Q: What are the two sequences?

A: The target is a putative RNA-binding protein with a KH domain, or possibly one domain of that protein: MSLTPTQRRYLRTLTHDLRPVILLGAKGATDAVAKELGNALDQHELVKIRLSGGDKDERQAQIDFLIAGTGAESIQQIGHVVVLFRRNNDDPKLALPR

The starting binder is a nanobody, numbered sequentially rather than by an antibody scheme: QVQLVETGGGLVQAGGSLRLSCAASGNLSSIRFMGWFRQAPGKQRELVAAIFRDGSIHYADSVKGRFTISRDNTKGSVYLQMNSLKPEDTAVYYCAAYVPDPGGRLRPYWGRGTQVTVSS

Modelled complex:
């Protein structure tokens, strides 16, 4: 199920107070990072990630890999930070608006 | 390096089907994963489907059940079969290949894109 525009706006209001749960190192988005992210998404649904350095294209490639590897979707991207969301349908964590 | 050429776009009525092809050439063994992206006018480019070296596959929720990504390992080609097309699928579709550099960081290579237009 895709997020509604109202749900996306709500999730964006939550991002300011999030602390990064995952910090990417020099190797960027690895298979191990994708596994760690999958676990974090199961626990929190909304996860802030600090991308490693490099130019904008390299940061976008890290995001693309993480989305493809976990099935999450992007809620917000500002500078070196991205917030990804994946619903835990078995055990929902966040109360999403209609 | 890697070069990508998309074909198969066109105009189709809602409910119809199209098959996109992406021919990859160059250092194909270096590719970590390939994917199809799309960009509609006024929207950001979005990932539609991806296929990894080990054969695992990801689909965006909006296309799941309607689109199928596949790969011909013999030819180095990646395909996107698009069934039950809707007007909201109208976009330029891009093939991308993601290749790690020597430091392990992924670098994308992009095709020029192919237009898909779905009329109501």
């Amino acid at each position: 199920m895709s997020l509604t525009p109202t749900q996306r706006r709500y999730l964006r209001t939550l991002t300011h107070d999030l602390r990064p749960v995952i910090l990417l190192g020099a190797k960027g988005a690895t298979d191990a990072v994708a596994k760690e992210l999958g676990n974090a998404l199961d626990q929190h649904e909304l996860v802030k990630i600090r991308l490693s350095g490099g130019d904008k294209d390299e940061r976008q490639a890290q995001i693309d890999f993480l989305i493809a590897g976990t099935g999450a979707e992007s809620i917000q991207q500002i500078g070196h930070v991205v917030v990804l969301f994946r619903r835990n349908n078995d055990d929902p964590k966040l109360a999403l608006p209609r | 390096q890697v070069q990508l050429v998309e074909t198969g776009g066109g105009l189709v009525q809602a409910g119809g089907s199209l098959r996109l092809s992406c021919a990859a050439s160059g250092n194909l063994s270096s590719i970590r994963f390939m994917g199809w992206f799309r960009q509609a006018p006024g929207k950001q480019r979005e990932l539609v489907a991806a296929i990894f070296r080990d054969g695992s596959i990801h689909y965006a929720d909006s296309v799941k059940g309607r689109f199928t990504i596949s790969r011909d390992n013999t030819k180095g080609s990646v395909y996107l079969q698009m069934n039950s097309l809707k007007p909201e699928d109208t976009a330029v579709y891009y093939c991308a290949a993601y290749v790690p550099d020597p430091g392990g960081r992924l670098r994308p290579y992009w095709g020029r894109g192919t237009q898909v237009t779905v009329s109501s």

All structures and outcomes here are computed predictions, not assay results.

Q: Where does the nanobody sit?

A: On a largely helical face. Target Ala61, Phe65 and Ala68 offer nonpolar surface, with the acidic Asp31, Asp55, Asp57, Glu58 and Asp64 nearby. The binder's CDR1, CDR2 and framework lie against the helix, while CDR3 reaches toward target Asp55 and Glu58.

Q: Is p.Ser56Arg + p.His58Gln predicted to bind more strongly or more weakly than the starting design?

A: Much more strongly. In CDR2, Ser56 has no lasting contact, whereas the positive Arg56 forms a salt bridge with target Asp31. Gln58 rests against target Ala68 and Gly71, as histidine does. Binder Phe33 and Ala50 also gain contact with target Ala68, and Leu47 with target Ile67. The substitutions arrive together, so neither can take sole credit. This mutant becomes the parent sequence, the best so far and the basis for further changes.

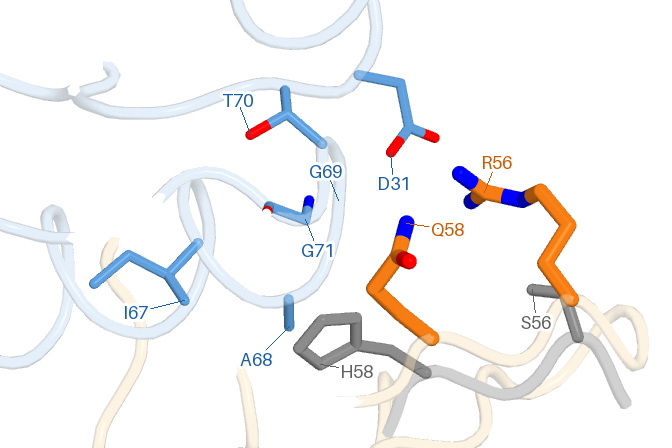
The p.Ser56Arg + p.His58Gln site, with old side chains in gray, new ones in orange, and target residues including Asp31, Ala68 and Gly71 in blue. Throughout, dashed lines are the polar contacts of just the one model drawn; only those that persist from model to model count as bonds in the text.

Q: Is the predicted effect of p.Pro108Thr on affinity enhancing, neutral or detrimental?

A: Enhancing. Pro108 in CDR3 only grazes target Ala61, while threonine lies against target Asp64 and hydrogen-bonds to it, as proline cannot. The pose shifts: binder Tyr98 gives up its own bond to Asp64 and meets target Phe65, while binder Arg32 and Phe37 lose packing. A polar partner for Asp64 seems to suit this position, and Thr108 is kept.

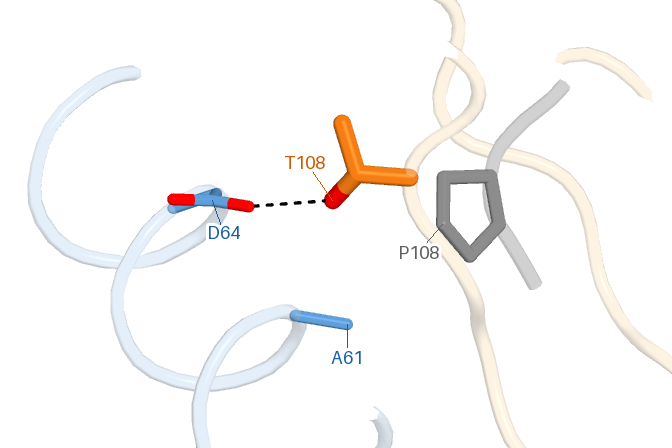
The p.Pro108Thr substitution beside target Ala61 and Asp64.

Q: How should p.Arg32Ala + p.Gln58Tyr rank against the parent sequence in predicted binding?

A: Far below it. In the parent sequence, Arg32 of CDR1 just brushes target Phe65, and Gln58 fits against target Ala68, Thr70 and Gly71. The mutant has no reliable pose, so there are no new contacts to read, and this pair alone cannot show which substitution is responsible. Neither is kept.

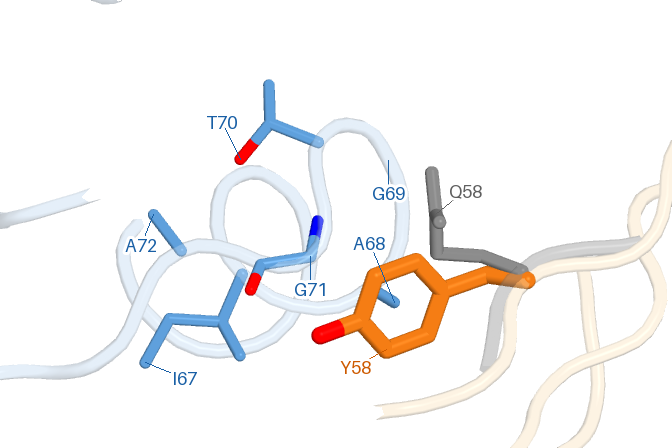
The p.Gln58Tyr substitution, overlaid on the earlier pose, near target Ala68, Thr70 and Gly71.

Q: Would p.Tyr98Arg be expected to give a stronger binder or a weaker one?

A: A much weaker one. Tyr98 in CDR3 sets its ring against target Ala61 and Phe65. Arginine instead meets target Ile67 and forms a salt bridge with target Asp64, in a different pose. The charge pair apparently cannot replace the ring's packing, so tyrosine stays.

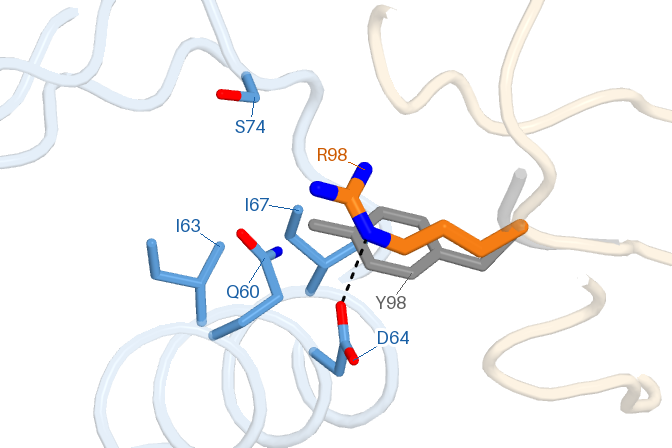
The p.Tyr98Arg substitution near target Asp64 and Ile67, with the old binder overlaid on the new pose.

Q: How is the modelled effect of p.Leu106Ser best classified?

A: As enhancing. By now Leu106 in CDR3 makes only glancing contact with target Ala61. Serine hydrogen-bonds to target Glu58 through both side chain and backbone, and the backbone of binder Arg105 joins in. The gain could come from these bonds or from removing a poorly placed leucine beside an acidic residue. Ser106 enters the parent sequence.

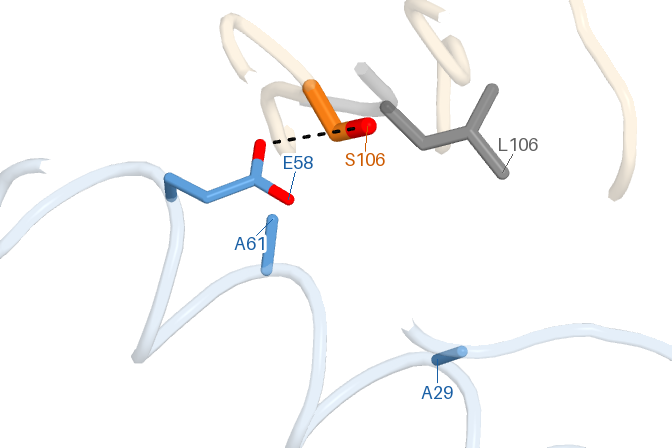
The p.Leu106Ser substitution with target Ala29, Glu58 and Ala61.

Q: Where does p.Tyr98Phe rank in predicted binding?

A: About level with the parent sequence. Phenylalanine covers target Ala61 and Phe65 just as tyrosine does, which suggests that the ring matters and the hydroxyl adds little. With no clear gain, Tyr98 remains.

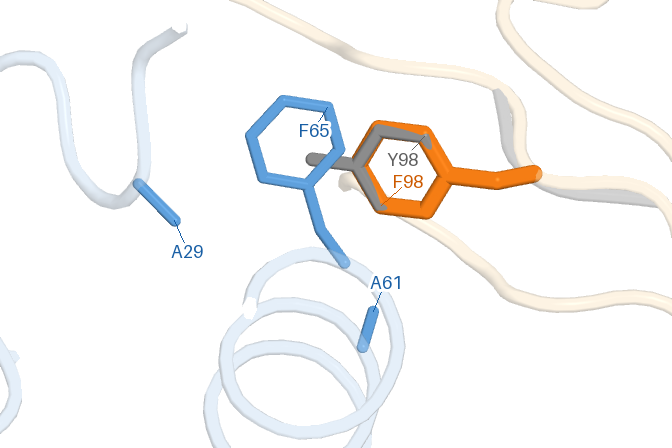
The p.Tyr98Phe substitution with target Ala29, Ala61 and Phe65.

Q: Is p.Phe33Tyr modelled as a stronger binder or a weaker one?

A: A far weaker one. Phe33 in CDR1 lies across target Asp64, Phe65 and Ala68. Tyrosine keeps Phe65 and Ala68 but loses Asp64, and the Arg105 backbone and Ser106 side chain of the binder lose their bonds to target Glu58. There may be no room for a hydroxyl in this closely packed spot. Phe33 is retained.

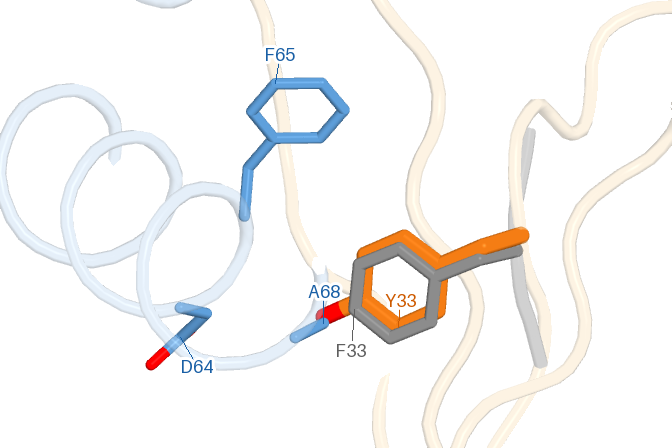
The p.Phe33Tyr substitution against target Asp64, Phe65 and Ala68.

Q: Does p.Arg107Pro come out as enhancing, neutral or detrimental for predicted affinity?

A: Strongly detrimental. Arg107 in CDR3 forms salt bridges with target Asp55 and Asp57 and leans on the latter. Proline holds no stable contact, and the binder adopts another pose. Losing the charge is a likely cause, though proline may also distort the loop. Arginine stays.

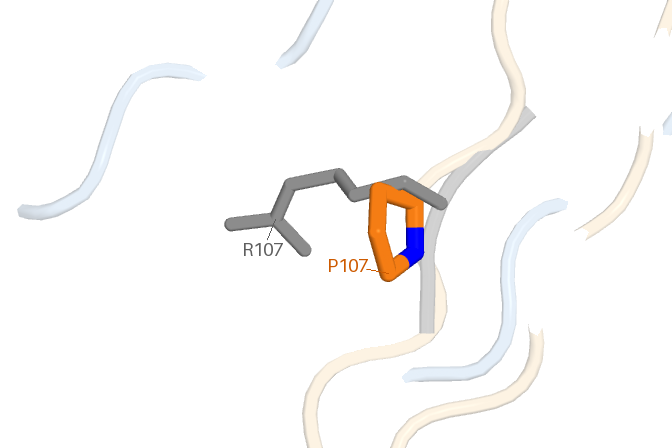
The p.Arg107Pro substitution, with the old binder overlaid on the new pose and no target residue near enough to draw.

Q: How does p.Phe52Tyr + p.Ser106Ala rank for expected binding?

A: Below the parent sequence. Phe52 in CDR2 covers target Phe65, Ala68 and Gly69. Tyrosine keeps Ala68 and hydrogen-bonds to the Gly69 backbone, but leaves Phe65. Ala106 only skims target Asp57, Glu58 and Ala61, without serine's bonds. Binder Phe33, Ala50 and Arg105 lose contacts too. Either substitution could be the cause, and both are dropped.

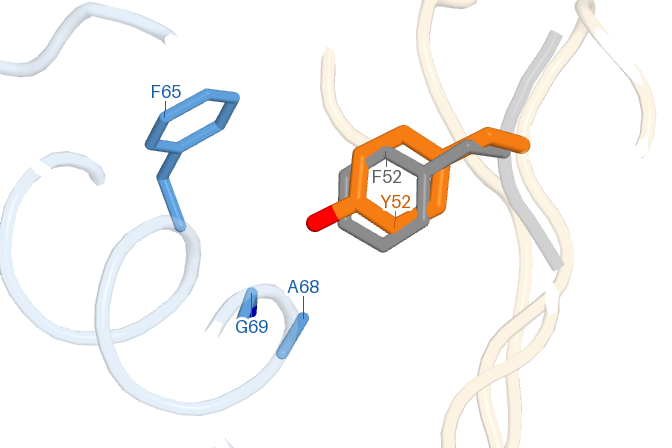
The p.Phe52Tyr substitution with target Phe65, Ala68 and Gly69.

Q: Is p.Ala50Val + p.Phe52Lys predicted to strengthen binding or weaken it?

A: To weaken it greatly, with no dependable pose. Both CDR2 residues of the parent sequence touch target Ala68. Valine may crowd that contact, and lysine puts a charge where a ring meets target Phe65, but their effects cannot be separated. The parent sequence stands.

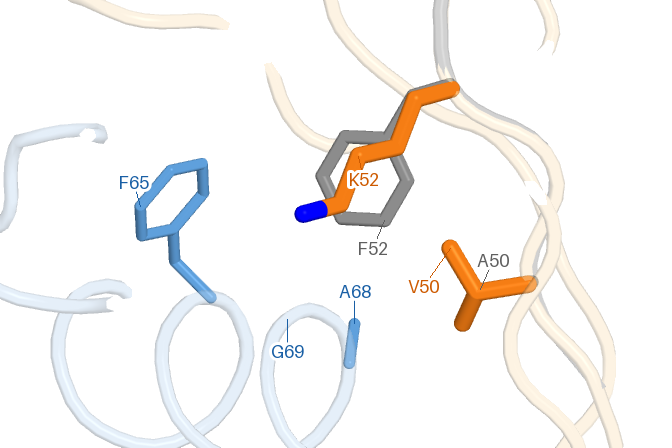
The p.Ala50Val + p.Phe52Lys substitutions, overlaid on the earlier pose, near target Phe65, Ala68 and Gly69.

Q: How would the computed effect of p.Gln58His + p.Ser106Leu be classified?

A: As strongly detrimental. Both positions revert to their starting residues. His58 keeps glutamine's hydrogen bond to the backbone of target Gly69, but loses target Ala68 and Gly71. Leu106 trades the bonds to target Glu58 for contact with target Phe65. Binder Arg105 swaps its backbone bond to Glu58 for a salt bridge, while Phe33 and Arg107 lose some packing. The result fits the earlier gain from serine without isolating histidine's share. Neither reversion is kept.

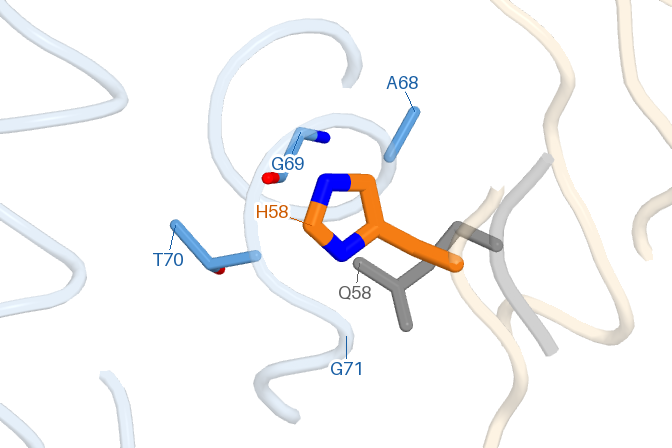
The p.Gln58His substitution beside target Ala68, Gly69, Thr70 and Gly71.

Q: Does p.Thr108Ala rank above or below the parent sequence in predicted binding?

A: Far below. Alanine loses threonine's hydrogen bond and packing with target Asp64, and hardly reaches target Ala61. Binder Arg45 picks up a salt bridge with Asp64, among other new contacts, but Phe33 and Ala50 lose packing. Since proline also fares worse than threonine, the hold on Asp64 from this position looks important. Thr108 stays.

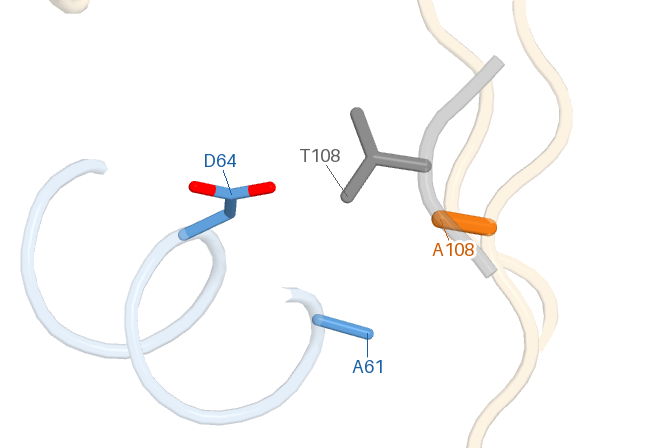
The p.Thr108Ala substitution with target Ala61 and Asp64.

Q: Is p.Ser106Pro expected to bind more strongly or more weakly?

A: Neither; it is predicted to bind about equally. Proline gives up the hydrogen bonds to target Glu58 and nestles against Glu58 and Ala61 instead. Binder Arg105 likewise trades its bond for packing, and Arg107 loses its salt bridge with target Asp57. Serine's bonds therefore seem replaceable, though serine is kept.

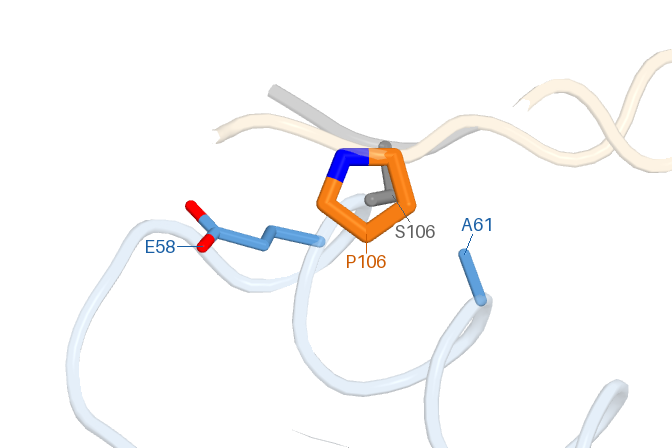
The p.Ser106Pro substitution against target Glu58 and Ala61.

Q: Is p.Gln58Thr + p.Arg107Asn enhancing, neutral or detrimental to modelled affinity?

A: Severely detrimental, and no trustworthy pose emerges. Threonine may be too short to span target Ala68 to Gly71 as glutamine does, and neutral asparagine cannot reproduce arginine's salt bridges with target Asp55 and Asp57. Either could be decisive, and both are discarded.

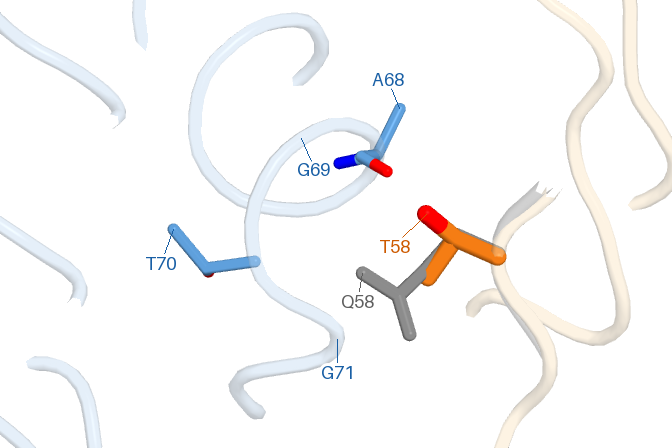
The p.Gln58Thr substitution, overlaid on the earlier pose, near target Ala68 through Gly71.

Q: How does p.Gln58Tyr alone rank in predicted binding?

A: Far below the parent sequence, again without a credible pose. Gln58 fits along the end of the target helix and bonds to the Gly69 backbone, where tyrosine is probably too bulky. This substitution could thus explain the earlier loss with p.Arg32Ala, leaving the role of binder Arg32 open. Glutamine remains.

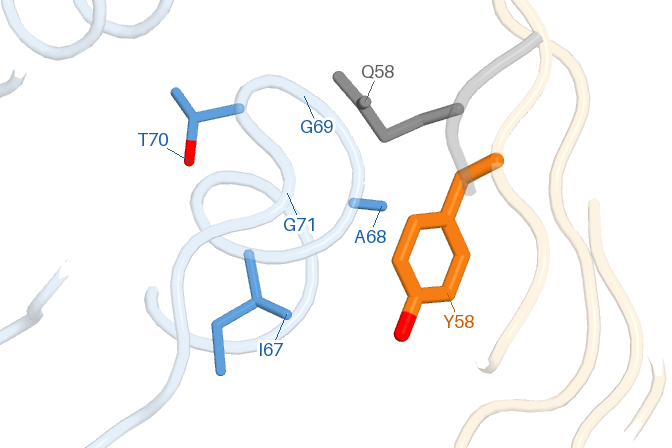
The p.Gln58Tyr substitution, overlaid on the earlier pose, near target Ile67 through Gly71.

Q: Is p.Arg56Lys + p.Ser106Tyr a stronger or weaker binder in the predictions?

A: Neither; it is roughly equivalent. Lys56 exchanges the salt bridge with target Asp31 for a hydrogen bond to the backbone of target Gly69. Tyr106 has only slight contact with target Glu58 and Ala61, and binder Arg105 packs against Glu58 instead of bonding to it. The lost bonds appear dispensable here, although the substitutions might offset each other. The parent sequence is unchanged.

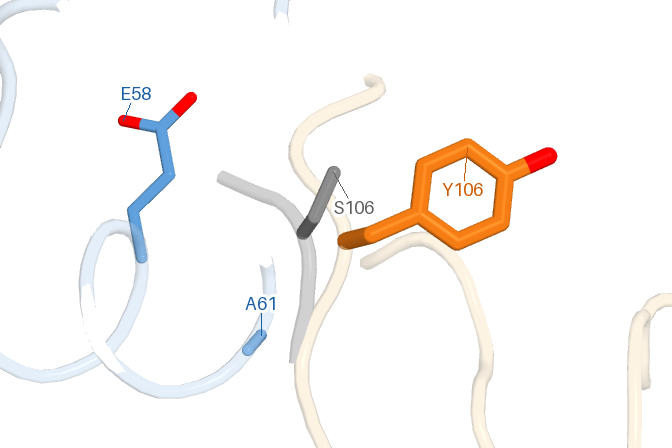
The p.Ser106Tyr substitution near target Glu58 and Ala61.

Q: How is the predicted effect of p.Tyr98Ile classified?

A: As strongly detrimental. Isoleucine loses target Ala61 and Phe65 and merely grazes target Ile67 in a different pose. With phenylalanine tolerated and arginine not, the position seems to need an aromatic ring rather than just hydrophobic bulk. Tyr98 is retained.

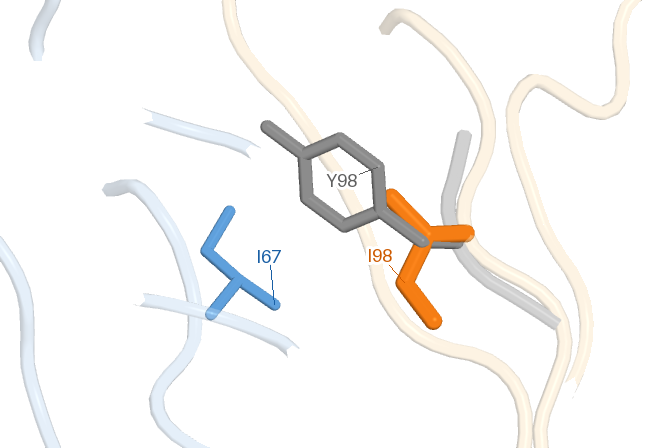
The p.Tyr98Ile substitution near target Ile67, with the old binder overlaid on the new pose.

Q: Where does p.Ser106Ile rank in computed binding?

A: Far below the parent sequence, so serine stays. Isoleucine loses the bonds to target Glu58 and scarcely meets target Asp57, Glu58 or Ala61. The contacts do not explain the drop, since proline and tyrosine also lack those bonds. A branched aliphatic side chain may fit this loop poorly.

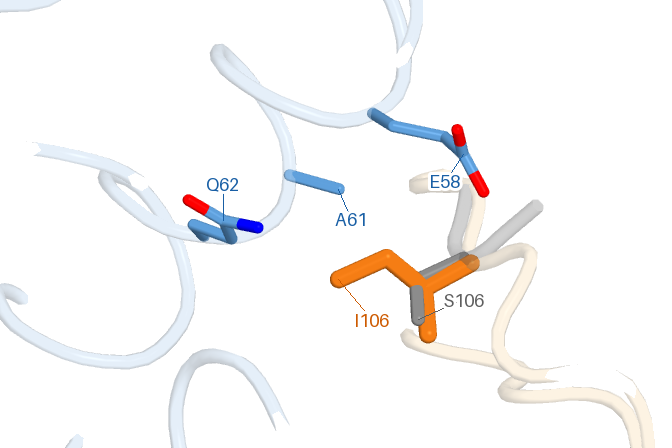
The p.Ser106Ile substitution near target Glu58, Ala61 and Gln62.

Q: Which design is best overall?

A: The one carrying p.Ser56Arg + p.His58Gln + p.Leu106Ser + p.Pro108Thr. It has a confidently modelled interface and is predicted to bind far better than the starting design: QVQLVETGGGLVQAGGSLRLSCAASGNLSSIRFMGWFRQAPGKQRELVAAIFRDGRIQYADSVKGRFTISRDNTKGSVYLQMNSLKPEDTAVYYCAAYVPDPGGRSRTYWGRGTQVTVSS

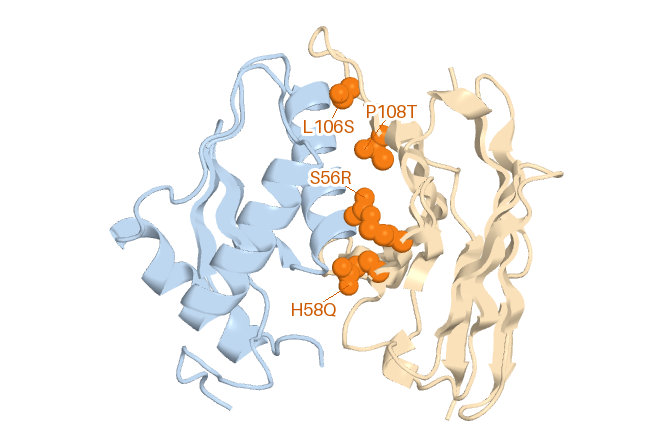
The whole final complex, with the target in pale blue, the binder in pale orange and the side chains that differ from the start as orange spheres.

Q: What does this target want from a binder?

A: The predictions favor a nonpolar center with polar and charged partners around it. Over target Ala61, Phe65 and Ala68, they favor phenylalanine at binder position 33 and tyrosine or phenylalanine at 98. Binder Leu47, Ala50 and Phe52 complete that surface, though 50 and 52 are changed only in pairs and 47 not at all.

Around it, they favor binder Gln58 at the helix end, Thr108 against target Asp64, and Arg107 facing target Asp55 and Asp57. Binder position 56 takes arginine, or lysine in the one pairing tried. Position 106, beside target Glu58, accepts serine or proline, and tyrosine alongside Lys56.

The binder residues to avoid are tyrosine at 33 or 58, arginine or isoleucine at 98, leucine or isoleucine at 106, proline at 107, and alanine or proline at 108. A new salt bridge does not ensure better predicted binding when packing on the helix is lost.